Mutating a minibinder against a Levilinea saccharolytica peptidase domain protein

The target was the Peptidase S24/S26A/S26B/S26C domain-containing protein from Levilinea saccharolytica.

Target sequence: MLKILKVSGFSLEPDFQDGDYVLIARWPGWGPRVGQVVALHQPAYGTLLKRVWSLDPAAGTVEVRGQHPHSVDSRTFGPVPIGSLMGRVIWKISKPAAHPPLKGKGKD

Starting minibinder sequence: MSEEERIQRRIRKIAEFYEAAEEEGDEEFQEFLEKVLERIISIKETDPNYPEKLEKLFEEYEEEMREKFGDKYEKYLKKLQ

The predicted pose of the binder on its target:
């Protein structure tokens, strides 16, 4: 029902930045809505975070788009099946404010 | 540092633990962390006094981690340092 994904890349800047974490949720009866950010699996590009641009309920598909000018999204690969959506981003866990790392920082 | 920034940093640490657990294939730890995150969201959505409730939850979660996961918890702490 819940998953954590690490944001990689730039397609949803400035709202989501490389290195942010997002919490992805899916529950019974959930469906995408225009404007939501969703995680999806795309066969050629892997796991992506994109914004829902439009829905086609009759076809069972959505169009997704990034915000960055170089976003690879439905304008490149077309609409995606609703079943390829992993869930909706319900929360962003941002990177800390930029501070100089201390010697021996916690990731050593 | 503001109370909100301290809370955000602790939540981000939980996400870092989750990423490390996923790399190890540690499904038990992933499920535990998912439940902790679920409680955090519920508190933030429903309780106007959520900063105090979250501080208490963070203390409880850390105690539970030591109790249930012991050496695993210490292993993940070293990875994230």
């Amino acid at each position: 029902m819940l998953k954590i994904l690490k944001v990689s890349g730039f397609s949803l800047e400035p709202d989501f930045q490389d290195g942010d974490y997002v919490l992805i949720a899916r529950w019974p009866g959930w469906g995408p809505r225009v404007g939501q950010v969703v995680a999806l699996h795309q066969p050629a590009y892997g796991t992506l975070l994109k914004r829902v641009w439009s829905l086609d309920p009759a076809a069972g598909t959505v169009e997704v788009r990034g915000q960055h000018p170089h976003s690879v999204d439905s304008r490149t690969f077309g609409p995606v099946p609703i079943g390829s959506l992993m869930g909706r981003v319900i929360w962003k866990i941002s990177k800390p404010a930029a501070h100089p790392p201390l010697k021996g920082k916690g990731k050593d | 540092m503001s109370e909100e920034e301290r809370i955000q940093r602790r939540i981000r640490k939980i996400a870092e633990f989750y990423e490390a657990a996923e790399e190890e294939g540690d499904e038990e730890f992933q499920e535990f962390l998912e439940k902790v995150l679920e409680r955090i969201i519920s508190i933030k959505e429903t309780d106007p006094n959520y900063p105090e409730k979250l501080e208490k939850l963070f203390e409880e979660y850390e105690e539970e981690m030591r109790e249930k996961f012991g050496d695993k918890y210490e292993k993940y702490l070293k990875k994230l340092q």

The structures and binding effects described here, however plausible, were computed and not measured.

The first design changed the binder's alanine 15 to tyrosine and lysine 44 to isoleucine. As I read the prediction, this was a large loss for binding against the starting design, which remained the running best. Ala15 in helix 1 had rested on the target's Tyr21, and Lys44 in helix 2 on its Trp91. The variant could not be placed reliably, so crowding by the much larger tyrosine was only a possible cause.

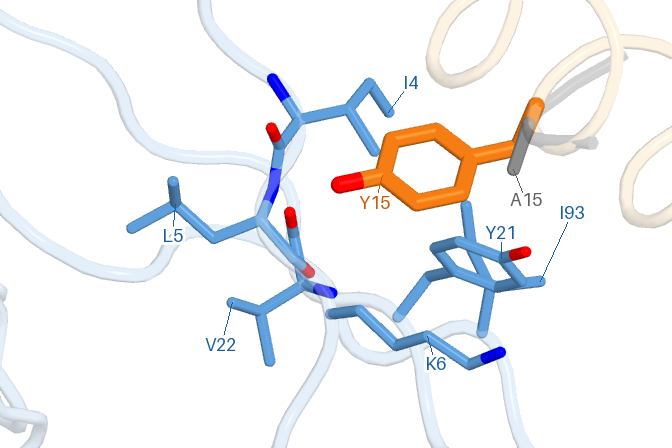
Alanine 15 to tyrosine, overlaid on the earlier pose near Ile4, Tyr21 and Ile93, with the old side chain gray, the new one orange and target residues blue. Here and below, any dashes link polar atoms that lie close in one sampled model; the text follows the consensus of the predictions, so the two can differ.

The design with arginine 12 to threonine and leucine 77 to histidine, set against the running best, was predicted to be a far weaker binder. Arg12 had hydrogen bonded to the target backbone at Gly19 and Ser94 and lain along Tyr21 and Ile93 through Pro96, while Leu77 had no steady target contact. No dependable pose emerged, but a short threonine probably could not span that surface.

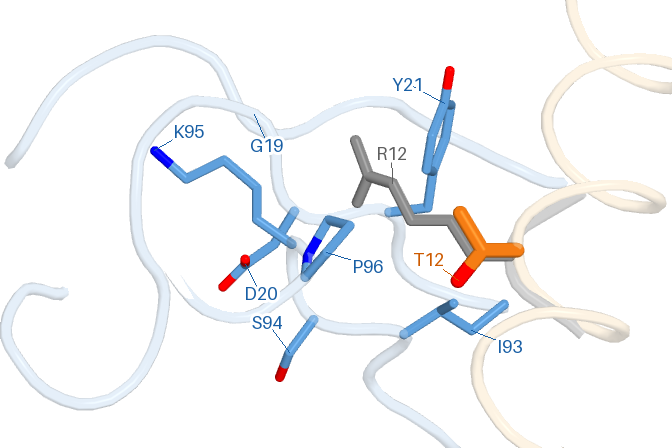
Arginine 12 to threonine, overlaid on the earlier pose near target Gly19, Tyr21 and Ser94.

With glutamate 16 to glutamine, glutamate 34 to lysine and lysine 79 to methionine, predicted affinity fell relative to the running best. Glu16 had leaned on the target's Tyr21, Glu34 had grazed its Leu2, and Lys79 had no lasting target contact. The new binding geometry was uncertain, leaving the loss unexplained.

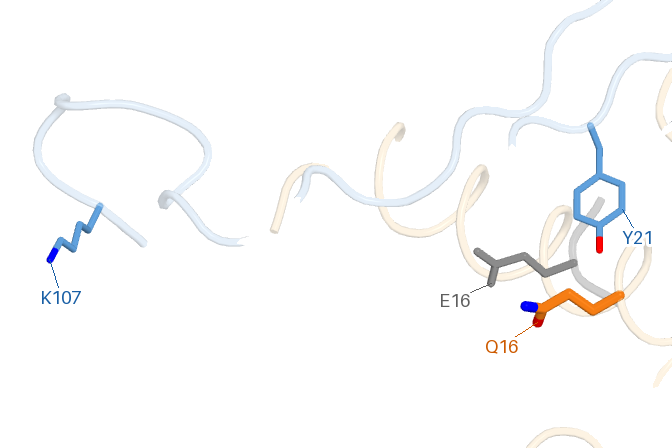
Glutamate 16 to glutamine, with target Tyr21 and Lys107.

Changing alanine 15 to lysine and glutamate 38 to aspartate was, by the computation, a large loss for binding. The original residues had touched the target's Tyr21 and Leu2, respectively, and the variant had no trustworthy pose. A second setback with a long side chain at position 15 suggested limited room there, though neither mutation had been tested alone.

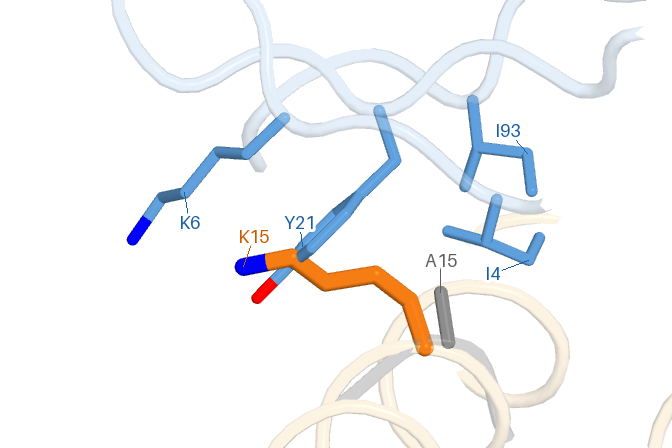
Alanine 15 to lysine, overlaid on the earlier pose near target Ile4, Lys6 and Tyr21.

The design with glutamate 38 to leucine and isoleucine 41 to lysine was modelled as a far stronger binder, and it became the running best. Leu38 offered the target's Leu2 a nonpolar partner. Where Ile41 had touched target Leu23 and Trp91, Lys41 lay against Ile90 and Trp91, probably using its long hydrocarbon stem. Elsewhere, binder Gln8 gained a hydrogen bond to the Ser94 backbone, Glu22 a salt bridge to Lys3 and Glu34 a contact with Leu2, while Lys44 left Trp91.

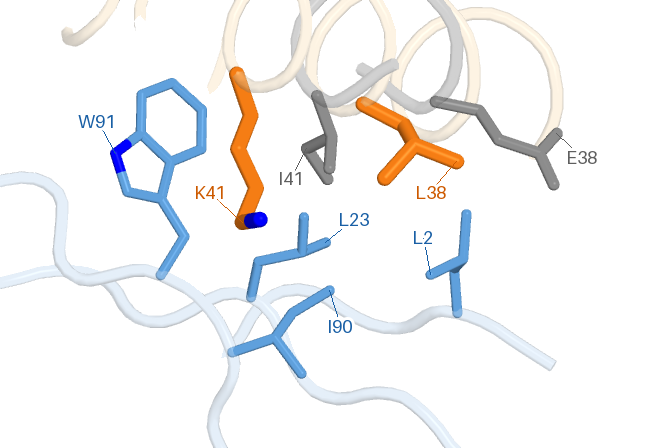
Isoleucine 41 to lysine and glutamate 38 to leucine, with target Leu2, Leu23, Ile90 and Trp91.

For arginine 12 to tyrosine alone, predicted affinity rose, and the mutation was carried forward. Tyr12 kept the hydrogen bond to the target's Gly19 backbone and the contacts with Tyr21, Lys95 and Pro96, and added Ile93 and Ser94. Binder Arg9 also gained a hydrogen bond to the Ala97 backbone. A flat, uncharged ring seemed to cover this junction of strand and loop better than a flexible arginine.

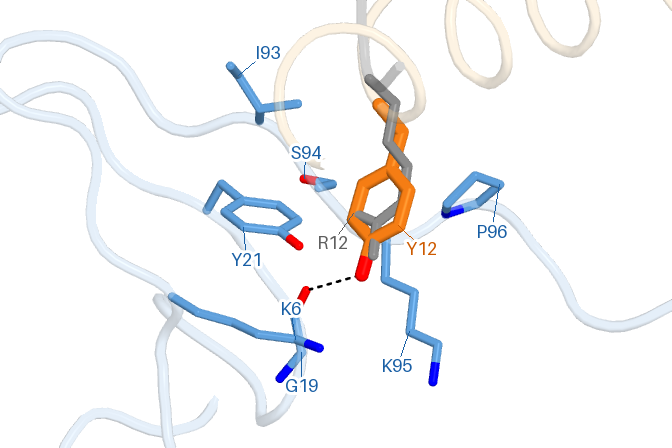
Arginine 12 to tyrosine, with target Gly19, Tyr21 and Ile93 through Pro96.

Next came tyrosine 12 to phenylalanine, tyrosine 18 to phenylalanine and glutamate 34 to alanine, which I read as a non-event for predicted binding. Phe12 lost the bond to target Gly19 but retained most of the packing. Phe18 touched target Lys3 as well as Ile4, and Ala34 still reached Leu2. Neither tyrosine hydroxyl appeared essential.

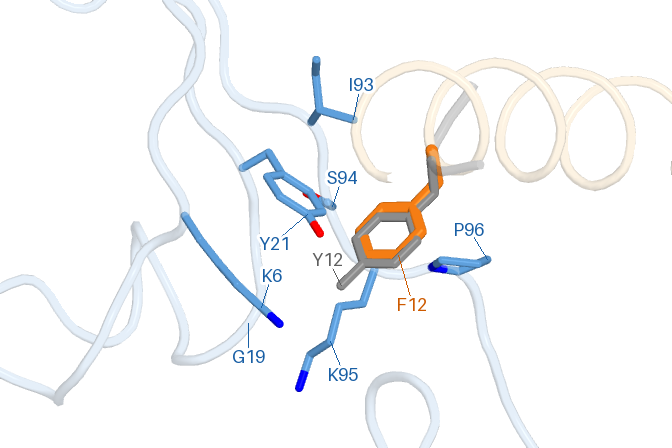
Tyrosine 12 to phenylalanine, with target Gly19, Tyr21 and Pro96.

The design pairing tyrosine 12 to phenylalanine with glutamate 22 to aspartate was computed to bind about as well as the running best. Phe12 preserved the ring's packing without the hydrogen bond, and the shorter Asp22 gave up the salt bridge to target Lys3. Polar groups can also be satisfied by water, which may be why these links seemed dispensable.

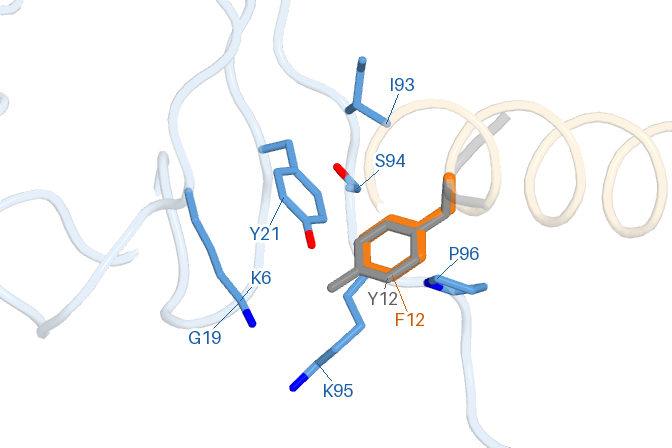
Tyrosine 12 to phenylalanine, with target Tyr21 and Ile93 through Pro96.

With glutamate 19 to leucine and lysine 41 to valine, expected affinity fell sharply. Leu19 still touched the target's Tyr21 but could not hydrogen bond to it, and Val41 kept Trp91 but lost Ile90. Binder Leu37 also came away from Trp91 and Ile93. New contacts from Gln8 to target Lys95 and from Lys44 to Trp91 apparently did not compensate, and either mutation could have been responsible.

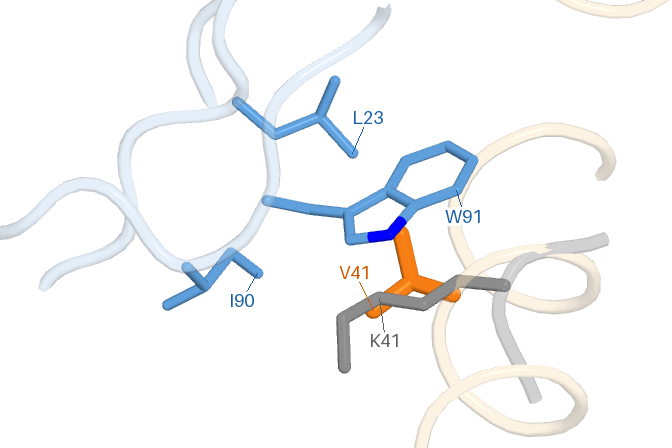
Lysine 41 to valine, with target Leu23, Ile90 and Trp91.

Mutating glutamine 30 to methionine was a non-event for binding in the prediction. Neither side chain at this helix 2 position made steady contact with the target, so the added hydrophobic character presumably had nothing there to act on.

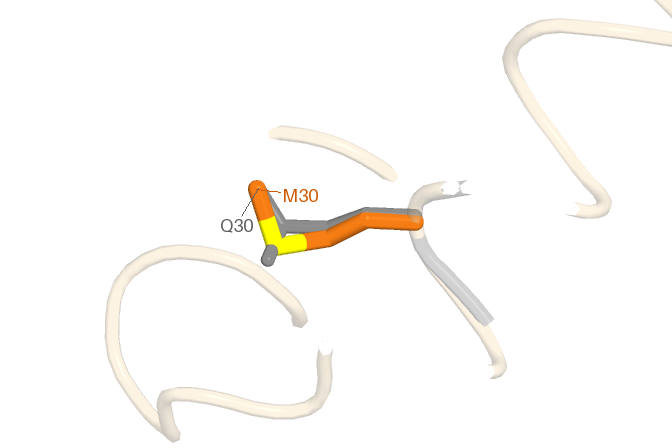
Glutamine 30 to methionine, with no target residue near enough to be drawn.

The design with arginine 9 to leucine and glutamate 19 to glutamine, set against the running best, was predicted to be an equivalent binder. Leu9 stayed on the target's Pro96 but lost the bond to Ala97. Gln19 kept the hydrogen bond to Tyr21 and also touched Ile4, while other contacts came and went. This suggested that hydrogen bonding mattered more than charge at position 19.

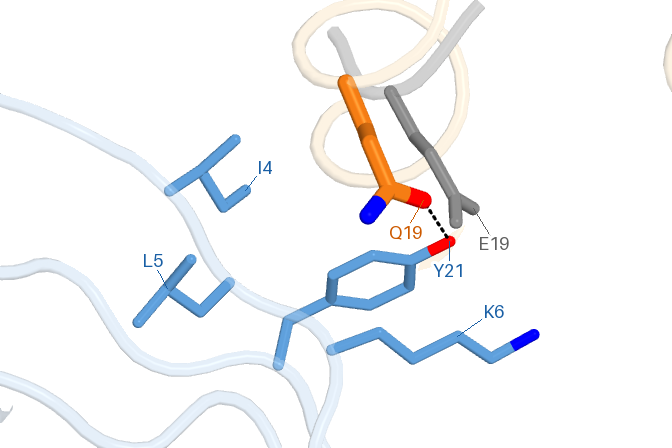
Glutamate 19 to glutamine, with target Ile4, Lys6 and Tyr21.

For glutamine 8 to asparagine, arginine 9 to valine and lysine 41 to tryptophan, computed affinity stayed level. Asn8 still bonded to the target's Ser94 backbone, and Val9 held Pro96 but not Ala97. Trp41 covered Leu23, Ile90 and Trp91 and hydrogen bonded to the Ile90 backbone. Reaching Ile90 therefore looked more important at position 41 than carrying a positive charge.

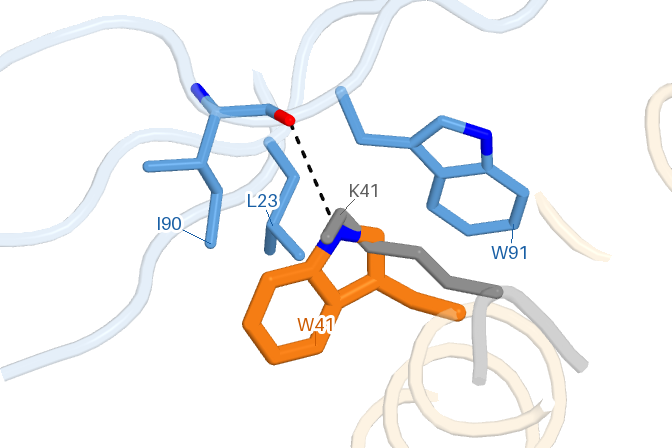
Lysine 41 to tryptophan, with target Leu23, Ile90 and Trp91.

Combining glutamate 22 to aspartate with lysine 41 to glutamate was, as I read the model, a loss for binding. Asp22 only brushed the target's Lys3, and Glu41 touched Trp91 without Ile90. Since Asp22 had been tolerated earlier, the likelier cause was Glu41, which brought a carboxylate on a shorter stem to a nonpolar patch.

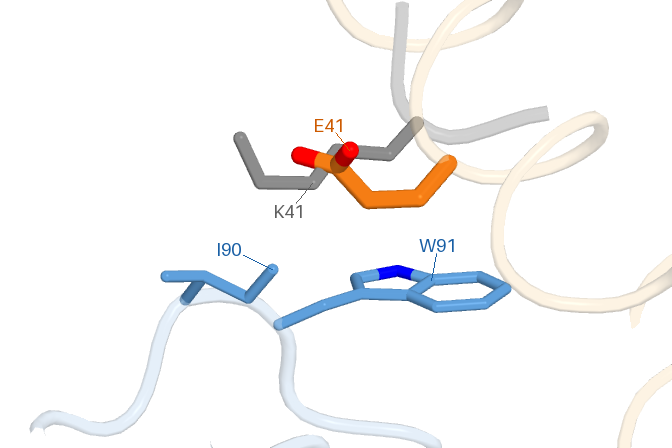
Lysine 41 to glutamate, with target Ile90 and Trp91.

The design with tyrosine 12 to arginine, glutamate 34 to isoleucine and leucine 38 to glutamate was modelled as a binder equivalent to the running best. Arg12 covered less of the target and sat near its like-charged Lys6, and binder Arg9 lost its loop contacts. Ile34, however, spread over target Leu2, Lys3, Ile4 and Leu23, perhaps offsetting those costs. Glu38 still touched Leu2, hinting that leucine was not essential there.

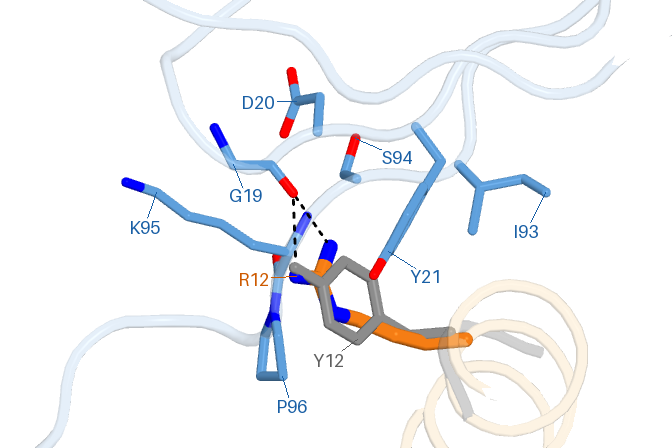
Tyrosine 12 to arginine, with target Gly19, Tyr21, Lys95 and Pro96.

With isoleucine 11 to leucine and alanine 15 to histidine, predicted affinity dropped steeply. Leu11 kept the contacts with target Trp91 and Ile93. His15 touched Ile4 and Ile93 as well as Tyr21, while binder Leu37 lost Ile93. Touching more residues need not mean fitting better: like tyrosine and lysine, histidine may have been too bulky here, although Leu11 could have contributed.

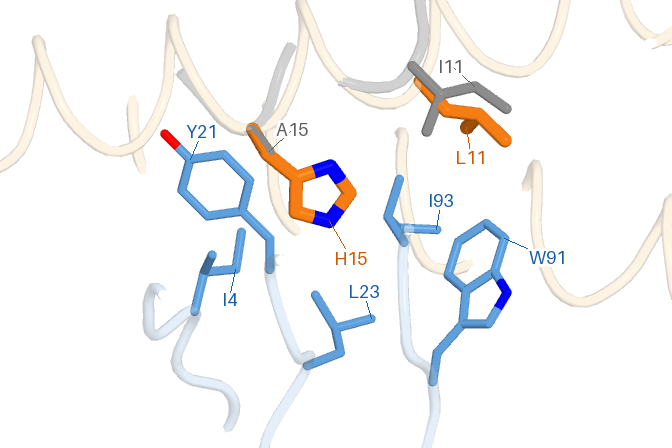
Alanine 15 to histidine and isoleucine 11 to leucine, with target Ile4, Tyr21, Trp91 and Ile93.

Changing glutamate 5 to serine, tyrosine 12 to tryptophan and isoleucine 40 to tryptophan amounted to a large loss for computed binding. Ser5 gave up a faint contact with target Ala97. Trp12 kept the packing but not the Gly19 bond, Trp40 remained on Trp91, and binder Leu37 lost Ile93. Phenylalanine had shed the same bond harmlessly, so the bulk of one or both tryptophans was a more plausible cause, though the contacts did not settle it.

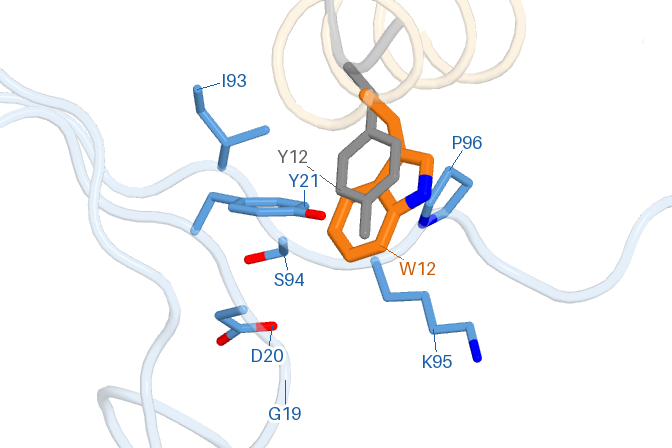
Tyrosine 12 to tryptophan, with target Gly19, Tyr21 and Ile93 through Pro96.

The design with glutamine 8 to glutamate and lysine 41 to glutamate was expected to be a weaker binder than the running best. Glu8 lost the hydrogen bond to the target's Ser94, Glu41 again missed Ile90, and Leu37 left Ile93. The repeat strengthened the case against glutamate at position 41 without isolating it.

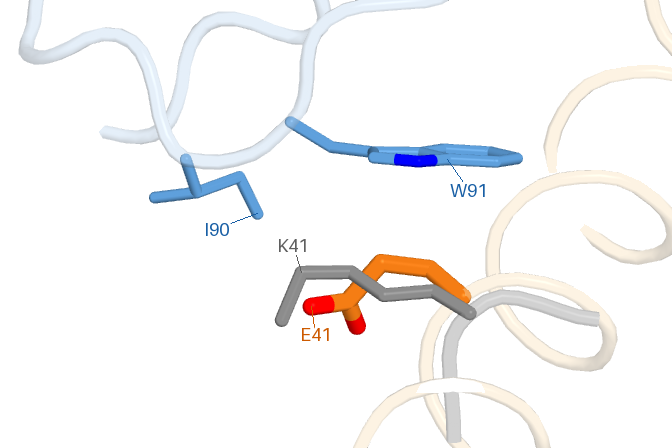
Lysine 41 to glutamate, beside target Ile90 and Trp91.

For glutamine 8 to tyrosine and glutamate 34 to phenylalanine, predicted affinity held level. Tyr8 lost the bond to target Ser94, while Phe34 extended from Leu2 across Lys3, Ile4 and Leu23. The binder's Glu22 lost its salt bridge and Leu37 its contact with Ile93, while Glu19 met Lys6. Gains and losses may have cancelled.

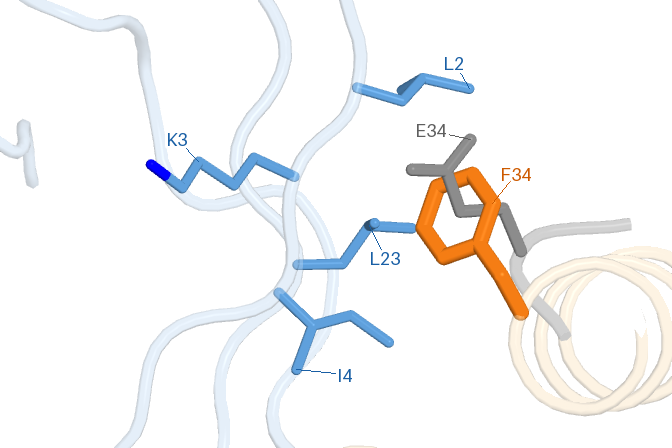
Glutamate 34 to phenylalanine, with target Leu2, Lys3, Ile4 and Leu23.

Together, phenylalanine 17 to methionine, glutamate 22 to aspartate and serine 42 to leucine were a predicted gain for binding, and all three were kept. Positions 17 and 42 had no steady target contact before or after, and Asp22 lost the salt bridge to target Lys3. The contacts did not explain the improvement; an effect on the binder's own helices was one possibility.

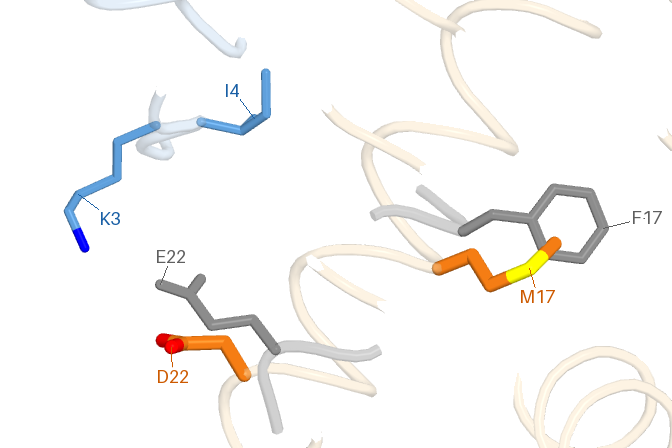
Glutamate 22 to aspartate and phenylalanine 17 to methionine, with target Lys3 and Ile4.

That design was the best overall, with a confidently modelled interface and far better predicted binding than the start. It carried Tyr12, Met17, Asp22, Leu38, Lys41 and Leu42.

Final sequence: MSEEERIQRRIYKIAEMYEAADEEGDEEFQEFLEKVLLRIKLIKETDPNYPEKLEKLFEEYEEEMREKFGDKYEKYLKKLQ

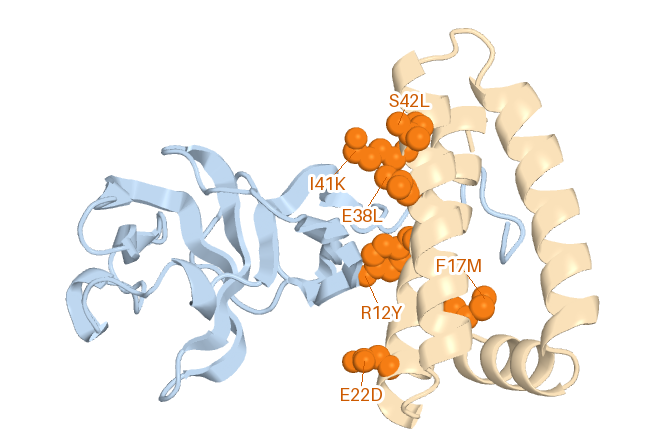
The whole final complex, with the target pale blue, the binder pale orange and side chains that differ from the start as orange spheres.

The predictions favored two helices covering the target's largely nonpolar strand residues and the loop after Ile93. On helix 1, that meant tyrosine or phenylalanine at position 12 against target Tyr21 and the loop, a small alanine at 15, and glutamate or glutamine at 19 to hydrogen bond with Tyr21. On helix 2, they favored a side chain at 41 that reached both Ile90 and Trp91, as lysine and tryptophan did. The binder's Ile11, Leu37 and Ile40 supplied nonpolar packing around Trp91, an aromatic ring at 18 covered Ile4, and Leu38 met Leu2. Positions 8, 9, 22, 30 and 34 appeared more forgiving.

The predictions disfavored larger residues at 15, valine or glutamate at 41, threonine at 12, leucine at 19, and tryptophans at 12 and 40 together, although each warning came from designs with several mutations. Overall, they favored side chains sized to fit the target's nonpolar surface over simply adding bulk or preserving every salt bridge.